Scientist: The target is a DUF5615 domain-containing protein, or possibly one domain of it: MRQKIRFCADEHVAKAVVRGLRQRGVDVLTVLEAGMLGAPDEEHVRRARNEGRVIFTQDDDFLRLHAAGVDHRGIVYAPQQTPVSDIIRGLMLIHQVLDAEEMYGQIEFL

The starting antibody Fv, numbered sequentially along each chain, is: VH: EVQLQQSGPELVQPGASVKISCKTSGYTYIGRLIHWVKQSHGKSLEWIGGIHSGKDYISYKQSFKDKATLTVDKSSSTAYMELNSLTSEDSAVYYCATVYGGYWGQGTLVTVSA VL: DILLTQSPAILSVSPGERVSFSCRASQSISINLHWFQQRINGSPRLLIEYASIRASGIPSRFSGSGSGTDFTLTINSVESEDIADYYCQQEELFPMTFGSGTKLEIK

Here is the predicted structure of the unmutated complex.
């Protein structure tokens, strides 16, 4: 059975992005809601992996973790200057087109 | 601002083919998935299919599988739809649009002459 | 295929009146229902996405509601520029489908 992508957003992701995704029926968990505020990025990646969540981030550190071989269920990266509306639309496109299996270990750049 | 620019109107003979282009400018990530929609005169909109340039995703409505061929040129951010074996029933305005209909091209009128 | 039934086919109202457009799906589509405006000779224009979210640049007089099978688009005070055809569209299941439309006329 093909599973829909579920996201995990780091603490720097704008609240408007999280709200916009939820209004559109997308499952998003924030670092704060997961009780992970202040945790190292490596721990955030491990938790997202264990929960089967794709990470959405604007933090280059997650790209470095990928390059270092850290296992994950997918990372979507947007540059810091990307407008909120473009982030939401891009994440919705990914959610529509890709499933969780297709995102495993992959990076999508917005 | 995202803009979809379609090729101009086509007047063609029955049995011919036509290839319509749809170029995306501005923020290009959204333009990676282009949907094509037919609107016959005085009728509702009908989805033809969609194509994703980066993920080898192509989907067609069953009734258009033998009529339409969707392609993309990734380097120019241009999607194409080719309609083959044209008949008068193919005369319509054809639109390209991004996912969820956020941006639409201006439409391309195809007229199949008798 | 999911059938979207729009009613009525024509709405004829006076300026300033409140109007409501109905769209009913043949099976549940959750909130994956979008509303479009199309003026004569124009391209479709997204008004409402996901049943209730107003698209960027759309005036506040437009609102949407509903979930499951029954959806409503409302214009709370119709203006002359609102003369157009209105379509609902679903993307819950492929092929995505459109309703047959409702024409808004001003008396």

All structures and binding effects here are predictions, not experimental findings.

The first trial changes heavy Tyr27 to His and heavy Tyr29 to Phe, both in CDR-H1. What happens?

Colleague: It scores far below the start, which remains the incumbent. Heavy Tyr27 lies against target Asp86 and Leu110, while heavy Tyr29 covers target Gly90, Leu93, Ile94 and Leu110 and hydrogen-bonds to Glu108. The variant cannot be placed reliably. Phe lacks the hydroxyl and His offers less greasy surface, so either could be responsible.

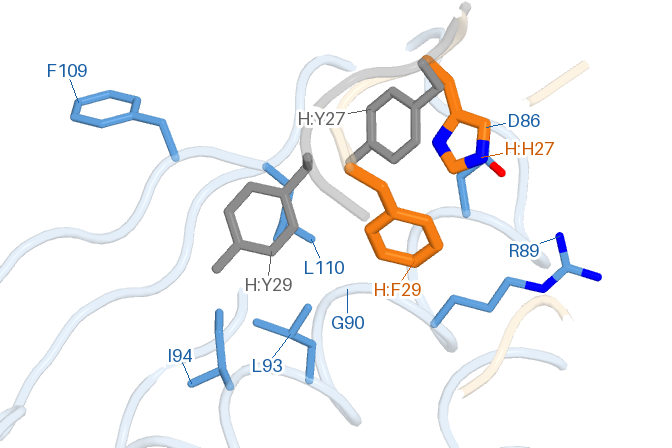
Heavy Tyr27 to His and Tyr29 to Phe, overlaid on the earlier pose near target Asp86, Leu93 and Leu110, with old side chains gray, new ones orange and target residues blue. Each close-up shows one of several predicted models, with close polar atoms joined by dashes; only those that persist from model to model count as bonds in the text.

Scientist: What about heavy Ile30 to Trp, in the same loop?

Colleague: It scores level with the incumbent and is dropped. The larger ring keeps target Arg89 and reaches Leu93, but heavy Tyr27 loses target Asp86 and heavy Tyr103 loses its packing with Arg89, perhaps cancelling the gain.

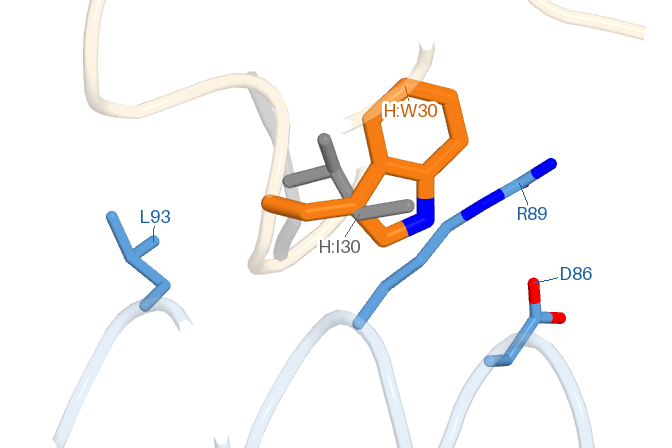
Heavy Ile30 to Trp beside target Arg89 and Leu93.

Scientist: And heavy Lys55 to Arg in CDR-H2, with light Glu91 to Thr in CDR-L3?

Colleague: The modelled interface improves, making this the incumbent. Like Lys, Arg rests against target Leu98 and forms a salt bridge with Glu108. Light 91 still only grazes target Gln96, though heavy Tyr100 gains a hydrogen bond there. Arg's broad charged tip may suit the carboxylate, but neither edit is isolated.

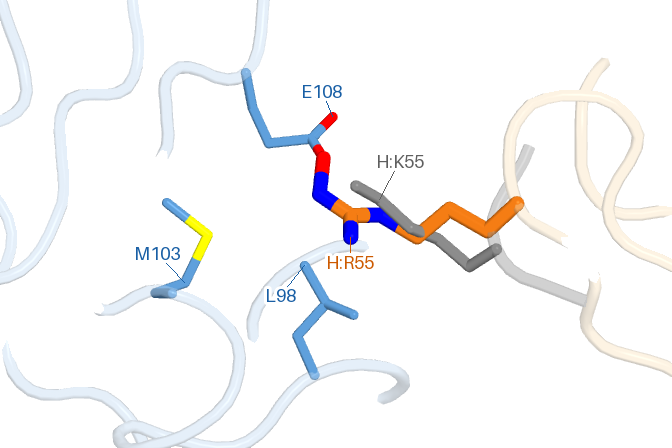
Heavy Lys55 to Arg near target Leu98 and Glu108.

Scientist: How do light Ile53 to Lys, in CDR-L2, and light Thr91 to Ser fare?

Colleague: This is expected to be a much weaker binder, so both are discarded. Light Ile53 sits against target Gln23 and Arg24, whereas light Thr91 hardly meets the target. No dependable pose emerges. Putting a positive charge beside Arg24 is the likelier problem.

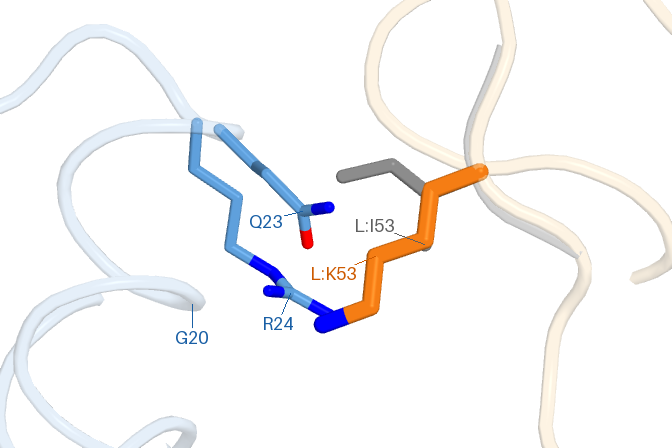
Light Ile53 to Lys, overlaid on the earlier pose by target Gln23 and Arg24.

Scientist: Suppose CDR-H1 takes heavy Tyr29 to Trp and heavy Arg32 to Leu?

Colleague: The modelled interface deteriorates sharply, and the incumbent stays. Heavy Tyr29 fits among target Gly90, Leu93, Ile94, Phe109 and Leu110 and bonds to Glu108, while heavy Arg32 brushes Phe109. The variant's placement is uncertain. Trp may fit poorly in the tyrosine's place, though removing Arg could also matter.

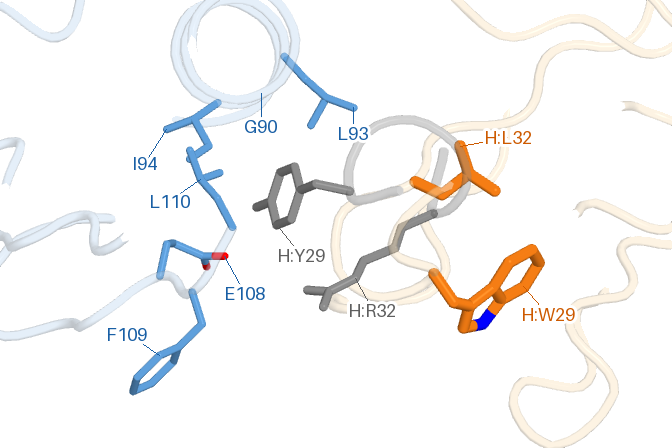
Heavy Tyr29 to Trp and Arg32 to Leu, overlaid on the earlier pose near target Leu93, Glu108 and Phe109.

Scientist: What of light Thr91 to Leu and light Phe94 to Gln, in CDR-L3?

Colleague: The score hardly moves, and neither is kept. Both old residues only skim target Gln96, and neither replacement makes lasting contact, so there seems little to lose.

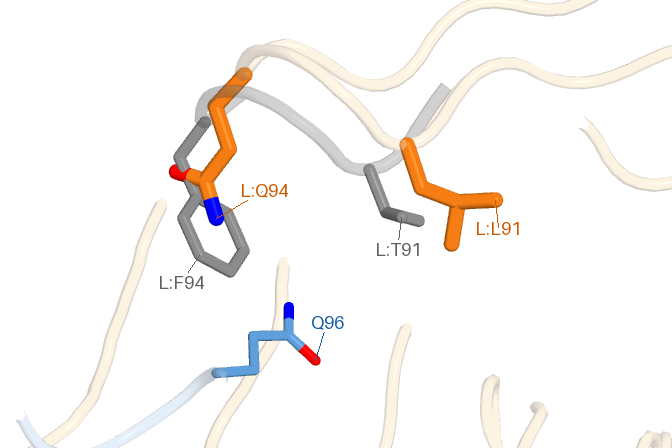
Light Thr91 to Leu and Phe94 to Gln near target Gln96.

Scientist: Next, heavy His52 to Tyr in CDR-H2, with light Leu93 to Glu in CDR-L3?

Colleague: That scores above the incumbent and replaces it. His scarcely reaches target Leu93 and Val97, but Tyr settles against both and hydrogen-bonds to Glu108. Heavy Arg55 also gains a bond to the backbone of target Glu102. Light 93 has no persistent contact either way, so the longer ring is the likelier contributor.

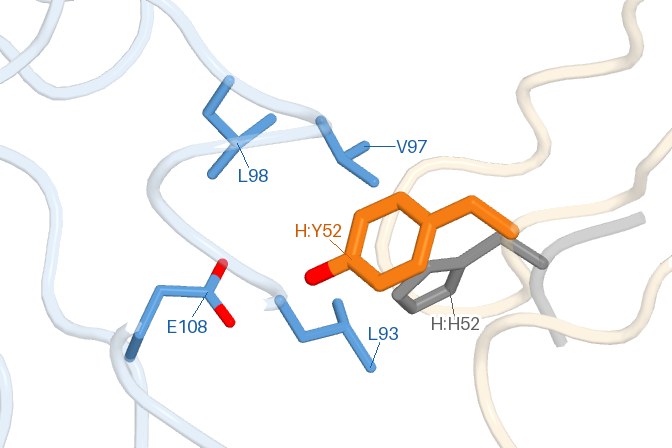
Heavy His52 to Tyr with target Leu93, Val97 and Glu108.

Scientist: What does heavy Val99 to Gly do, in CDR-H3?

Colleague: It is expected to be a stronger binder and becomes the incumbent. The contacts don't explain why: Val has no stable contact by now, Gly just grazes target Gln96, and heavy Tyr100 loses target Leu93 and Gln96. Glycine may let the loop adopt an easier shape.

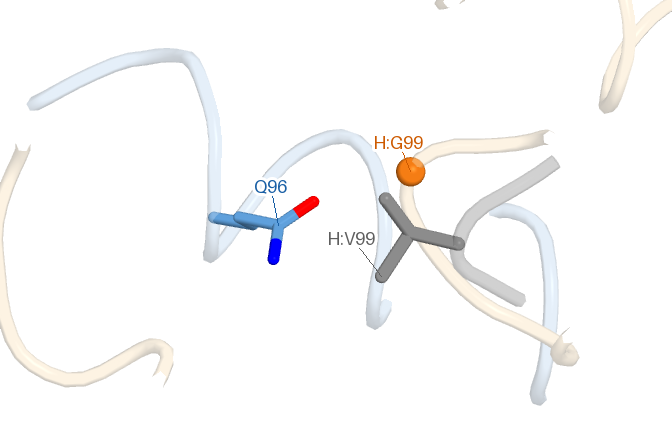
Heavy Val99 to Gly near target Gln96.

Scientist: And heavy Tyr57 to Lys in CDR-H2, plus heavy Tyr100 to Leu in CDR-H3?

Colleague: The modelled interface improves, and both carry forward. Heavy Tyr57 touches target Leu98 and hydrogen-bonds to Glu102. Lys gives up Leu98 but forms a salt bridge with Glu102 and bonds to the Val97 backbone. Heavy Leu100 keeps target Met92 and adds Arg89, whose long stem suits a greasy neighbor. Either edit could account for the gain.

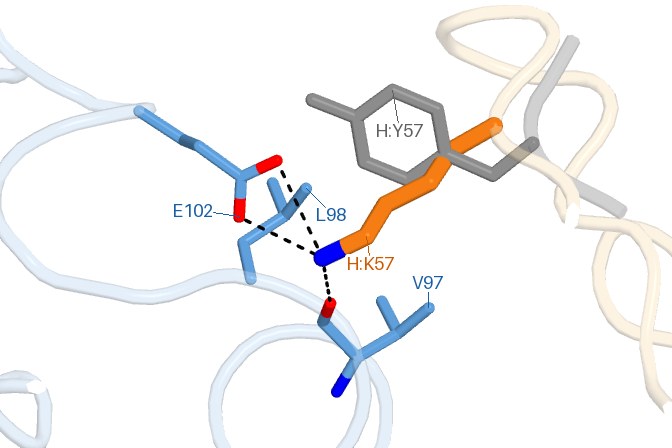
Heavy Tyr57 to Lys beside target Val97, Leu98 and Glu102.

Scientist: How about heavy Tyr52 to Arg with heavy Arg55 to Ala?

Colleague: This scores below the incumbent and is set aside. Heavy Arg52 takes over the salt bridge to target Glu108, but the ring's contact with Leu93, Val97 and Leu98 disappears. Heavy Ala55 holds none of Arg's partners, including target Glu102 and Gln106. Charge pairing apparently cannot replace the rest.

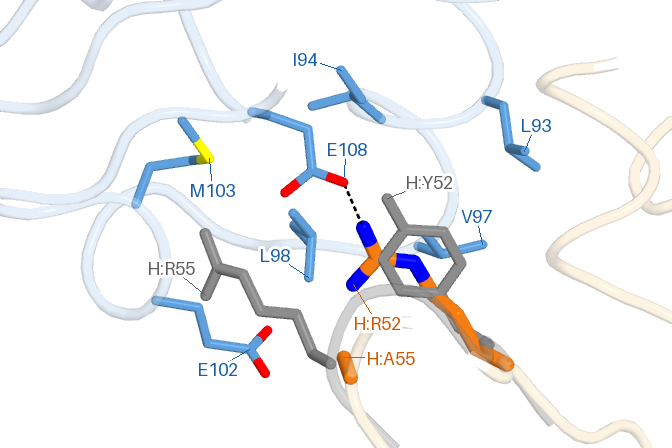
Heavy Tyr52 to Arg and Arg55 to Ala near target Val97, Leu98 and Glu108.

Scientist: Heavy Leu100 to Ser, together with light Tyr50 to Ile in CDR-L2?

Colleague: The pair scores far below the incumbent, which stands. Small, polar Ser lets go of target Arg89 and Met92. Light Ile50 keeps target Arg24 but also loses Met92. Uncovering that hydrophobic methionine from both sides plausibly explains the drop.

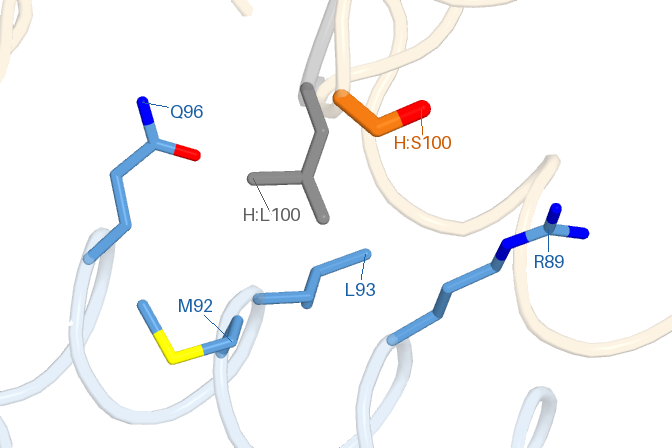
Heavy Leu100 to Ser by target Arg89 and Met92.

Scientist: What comes of heavy Gly102 to Asp, in CDR-H3, and light Thr91 to Gln?

Colleague: Predicted binding is essentially unchanged, so the incumbent stays. Heavy Asp102 adds a salt bridge to target Arg89, and light Gln91 a hydrogen bond to target Gln96. However, light Ile31 loses target Gly25 and light Met96 loses target Gln96. New polar bonds may also merely replace bonds to water.

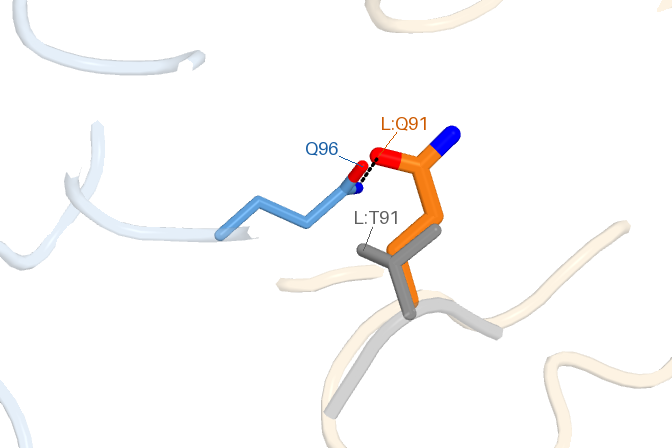
Light Thr91 to Gln beside target Gln96.

Scientist: And heavy Tyr52 to Phe with light Thr91 to Ser?

Colleague: It scores about even and is not adopted. Phe loses the bond to target Glu108 but still covers Leu93, Val97 and Leu98, suggesting the ring matters more than the hydroxyl. Light Ser91 skims target Gln96 as Thr does, and its tolerance here points to light Lys53 as the earlier trouble.

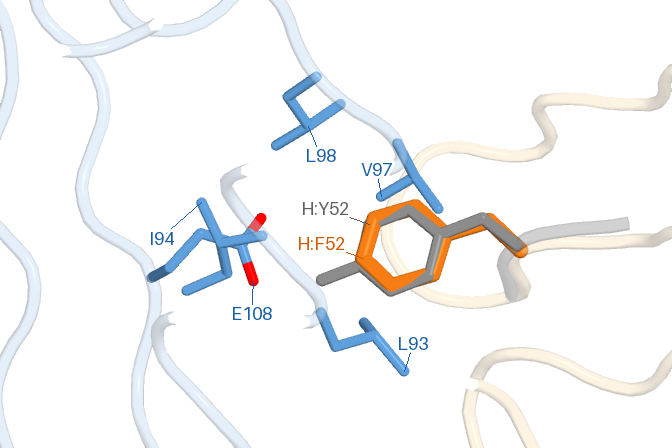
Heavy Tyr52 to Phe with target Leu93, Val97, Leu98 and Glu108.

Scientist: What about heavy Tyr29 to Asn and heavy Leu33 to Ile, in CDR-H1?

Colleague: This is expected to be a weaker binder, and both are dropped. Heavy Tyr29 now lies along target Asp86, Arg89 and Gly90, bonding to the Asp86 backbone, whereas Asn touches only Leu110. Heavy Ile33 preserves Leu's contacts with target Leu93 and Val97, but heavy Leu100 loses target Arg89 and Met92. A new salt bridge from heavy Arg32 to target Glu108 seems insufficient compensation.

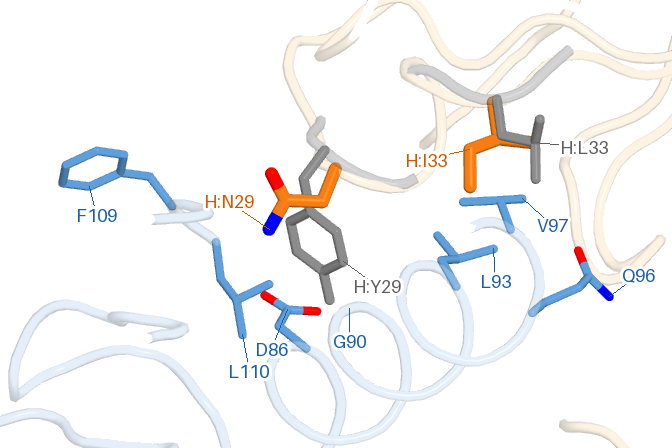
Heavy Tyr29 to Asn and Leu33 to Ile near target Asp86, Leu93 and Leu110.

Scientist: And heavy Leu33 to Pro with heavy Tyr52 to Pro?

Colleague: The modelled interface deteriorates badly, leaving the incumbent in place. Both positions lose target Leu93 and Val97, and heavy Arg32 and Lys57 lose their bonds to the target backbone. Proline has little reach and may distort both loops.

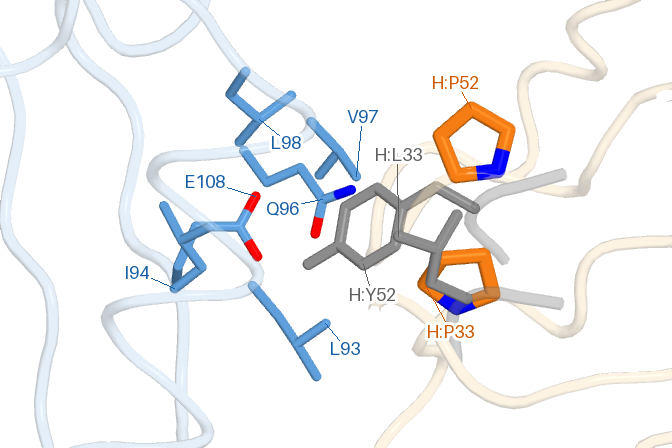
Heavy Leu33 to Pro and Tyr52 to Pro near target Leu93 and Val97.

Scientist: How do heavy Lys57 to Phe and light Met96 to Ser, in CDR-L3, compare?

Colleague: They score much the same and are not retained. Phe trades the target Glu102 salt bridge and Val97 backbone bond for nonpolar contact with Val97. Light Ser96 leaves target Gln96, which light Thr91 and Phe94 pick up. The charge at heavy 57 therefore looks replaceable.

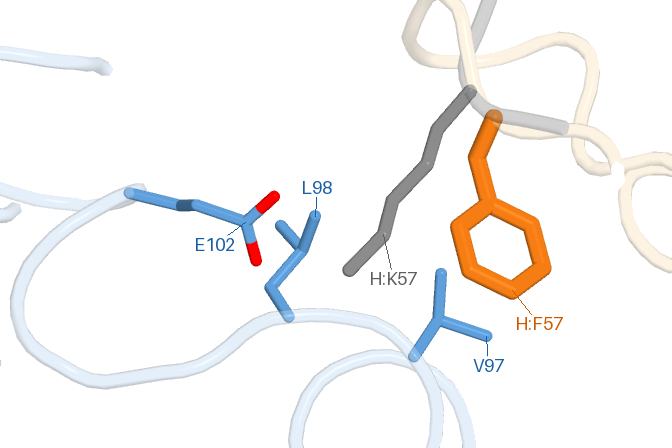
Heavy Lys57 to Phe beside target Val97 and Glu102.

Scientist: Which design comes out best overall?

Colleague: The incumbent, with heavy Tyr52, Arg55, Lys57, Gly99 and Leu100, and light Thr91 and Glu93. It scores far above the start, with a confidently predicted interface: VH: EVQLQQSGPELVQPGASVKISCKTSGYTYIGRLIHWVKQSHGKSLEWIGGIYSGRDKISYKQSFKDKATLTVDKSSSTAYMELNSLTSEDSAVYYCATGLGGYWGQGTLVTVSA VL: DILLTQSPAILSVSPGERVSFSCRASQSISINLHWFQQRINGSPRLLIEYASIRASGIPSRFSGSGSGTDFTLTINSVESEDIADYYCQQTEEFPMTFGSGTKLEIK

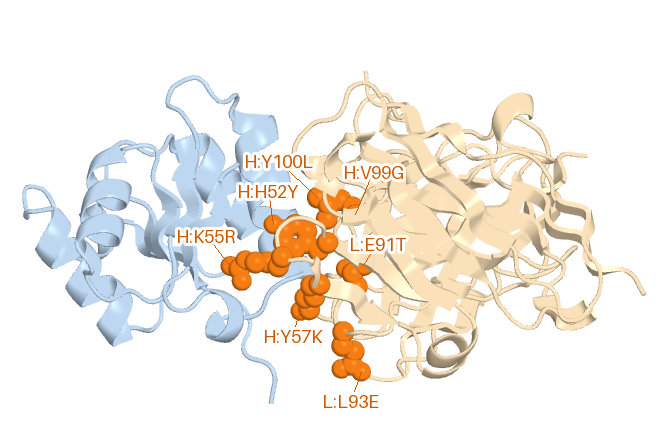
The final complex, target pale blue and binder pale orange, with side chains changed from the start as orange spheres.

Scientist: So what does this target want from a binder?

Colleague: The predictions favor hydrophobic cover for its helical surface and complementary charges nearby. Target Leu93, Val97 and Leu98 suit an aromatic ring at heavy 52, helped by an aliphatic residue at heavy 33. Target Met92 suits heavy Leu100 and light Tyr50. Heavy 29 fares best as Tyr, though every replacement comes with a second edit, and heavy 99 prefers Gly to Val.

Heavy Arg55 pairs with target Glu108, light Glu49 and Glu92 pair with target Arg24 and Lys4 respectively, and light Ile53 rests against Arg24. Heavy 57 and light 91 look tolerant. The predictions argue against positive charge beside target Arg24, prolines at heavy 33 and 52, and giving up hydrophobic cover for small or polar side chains.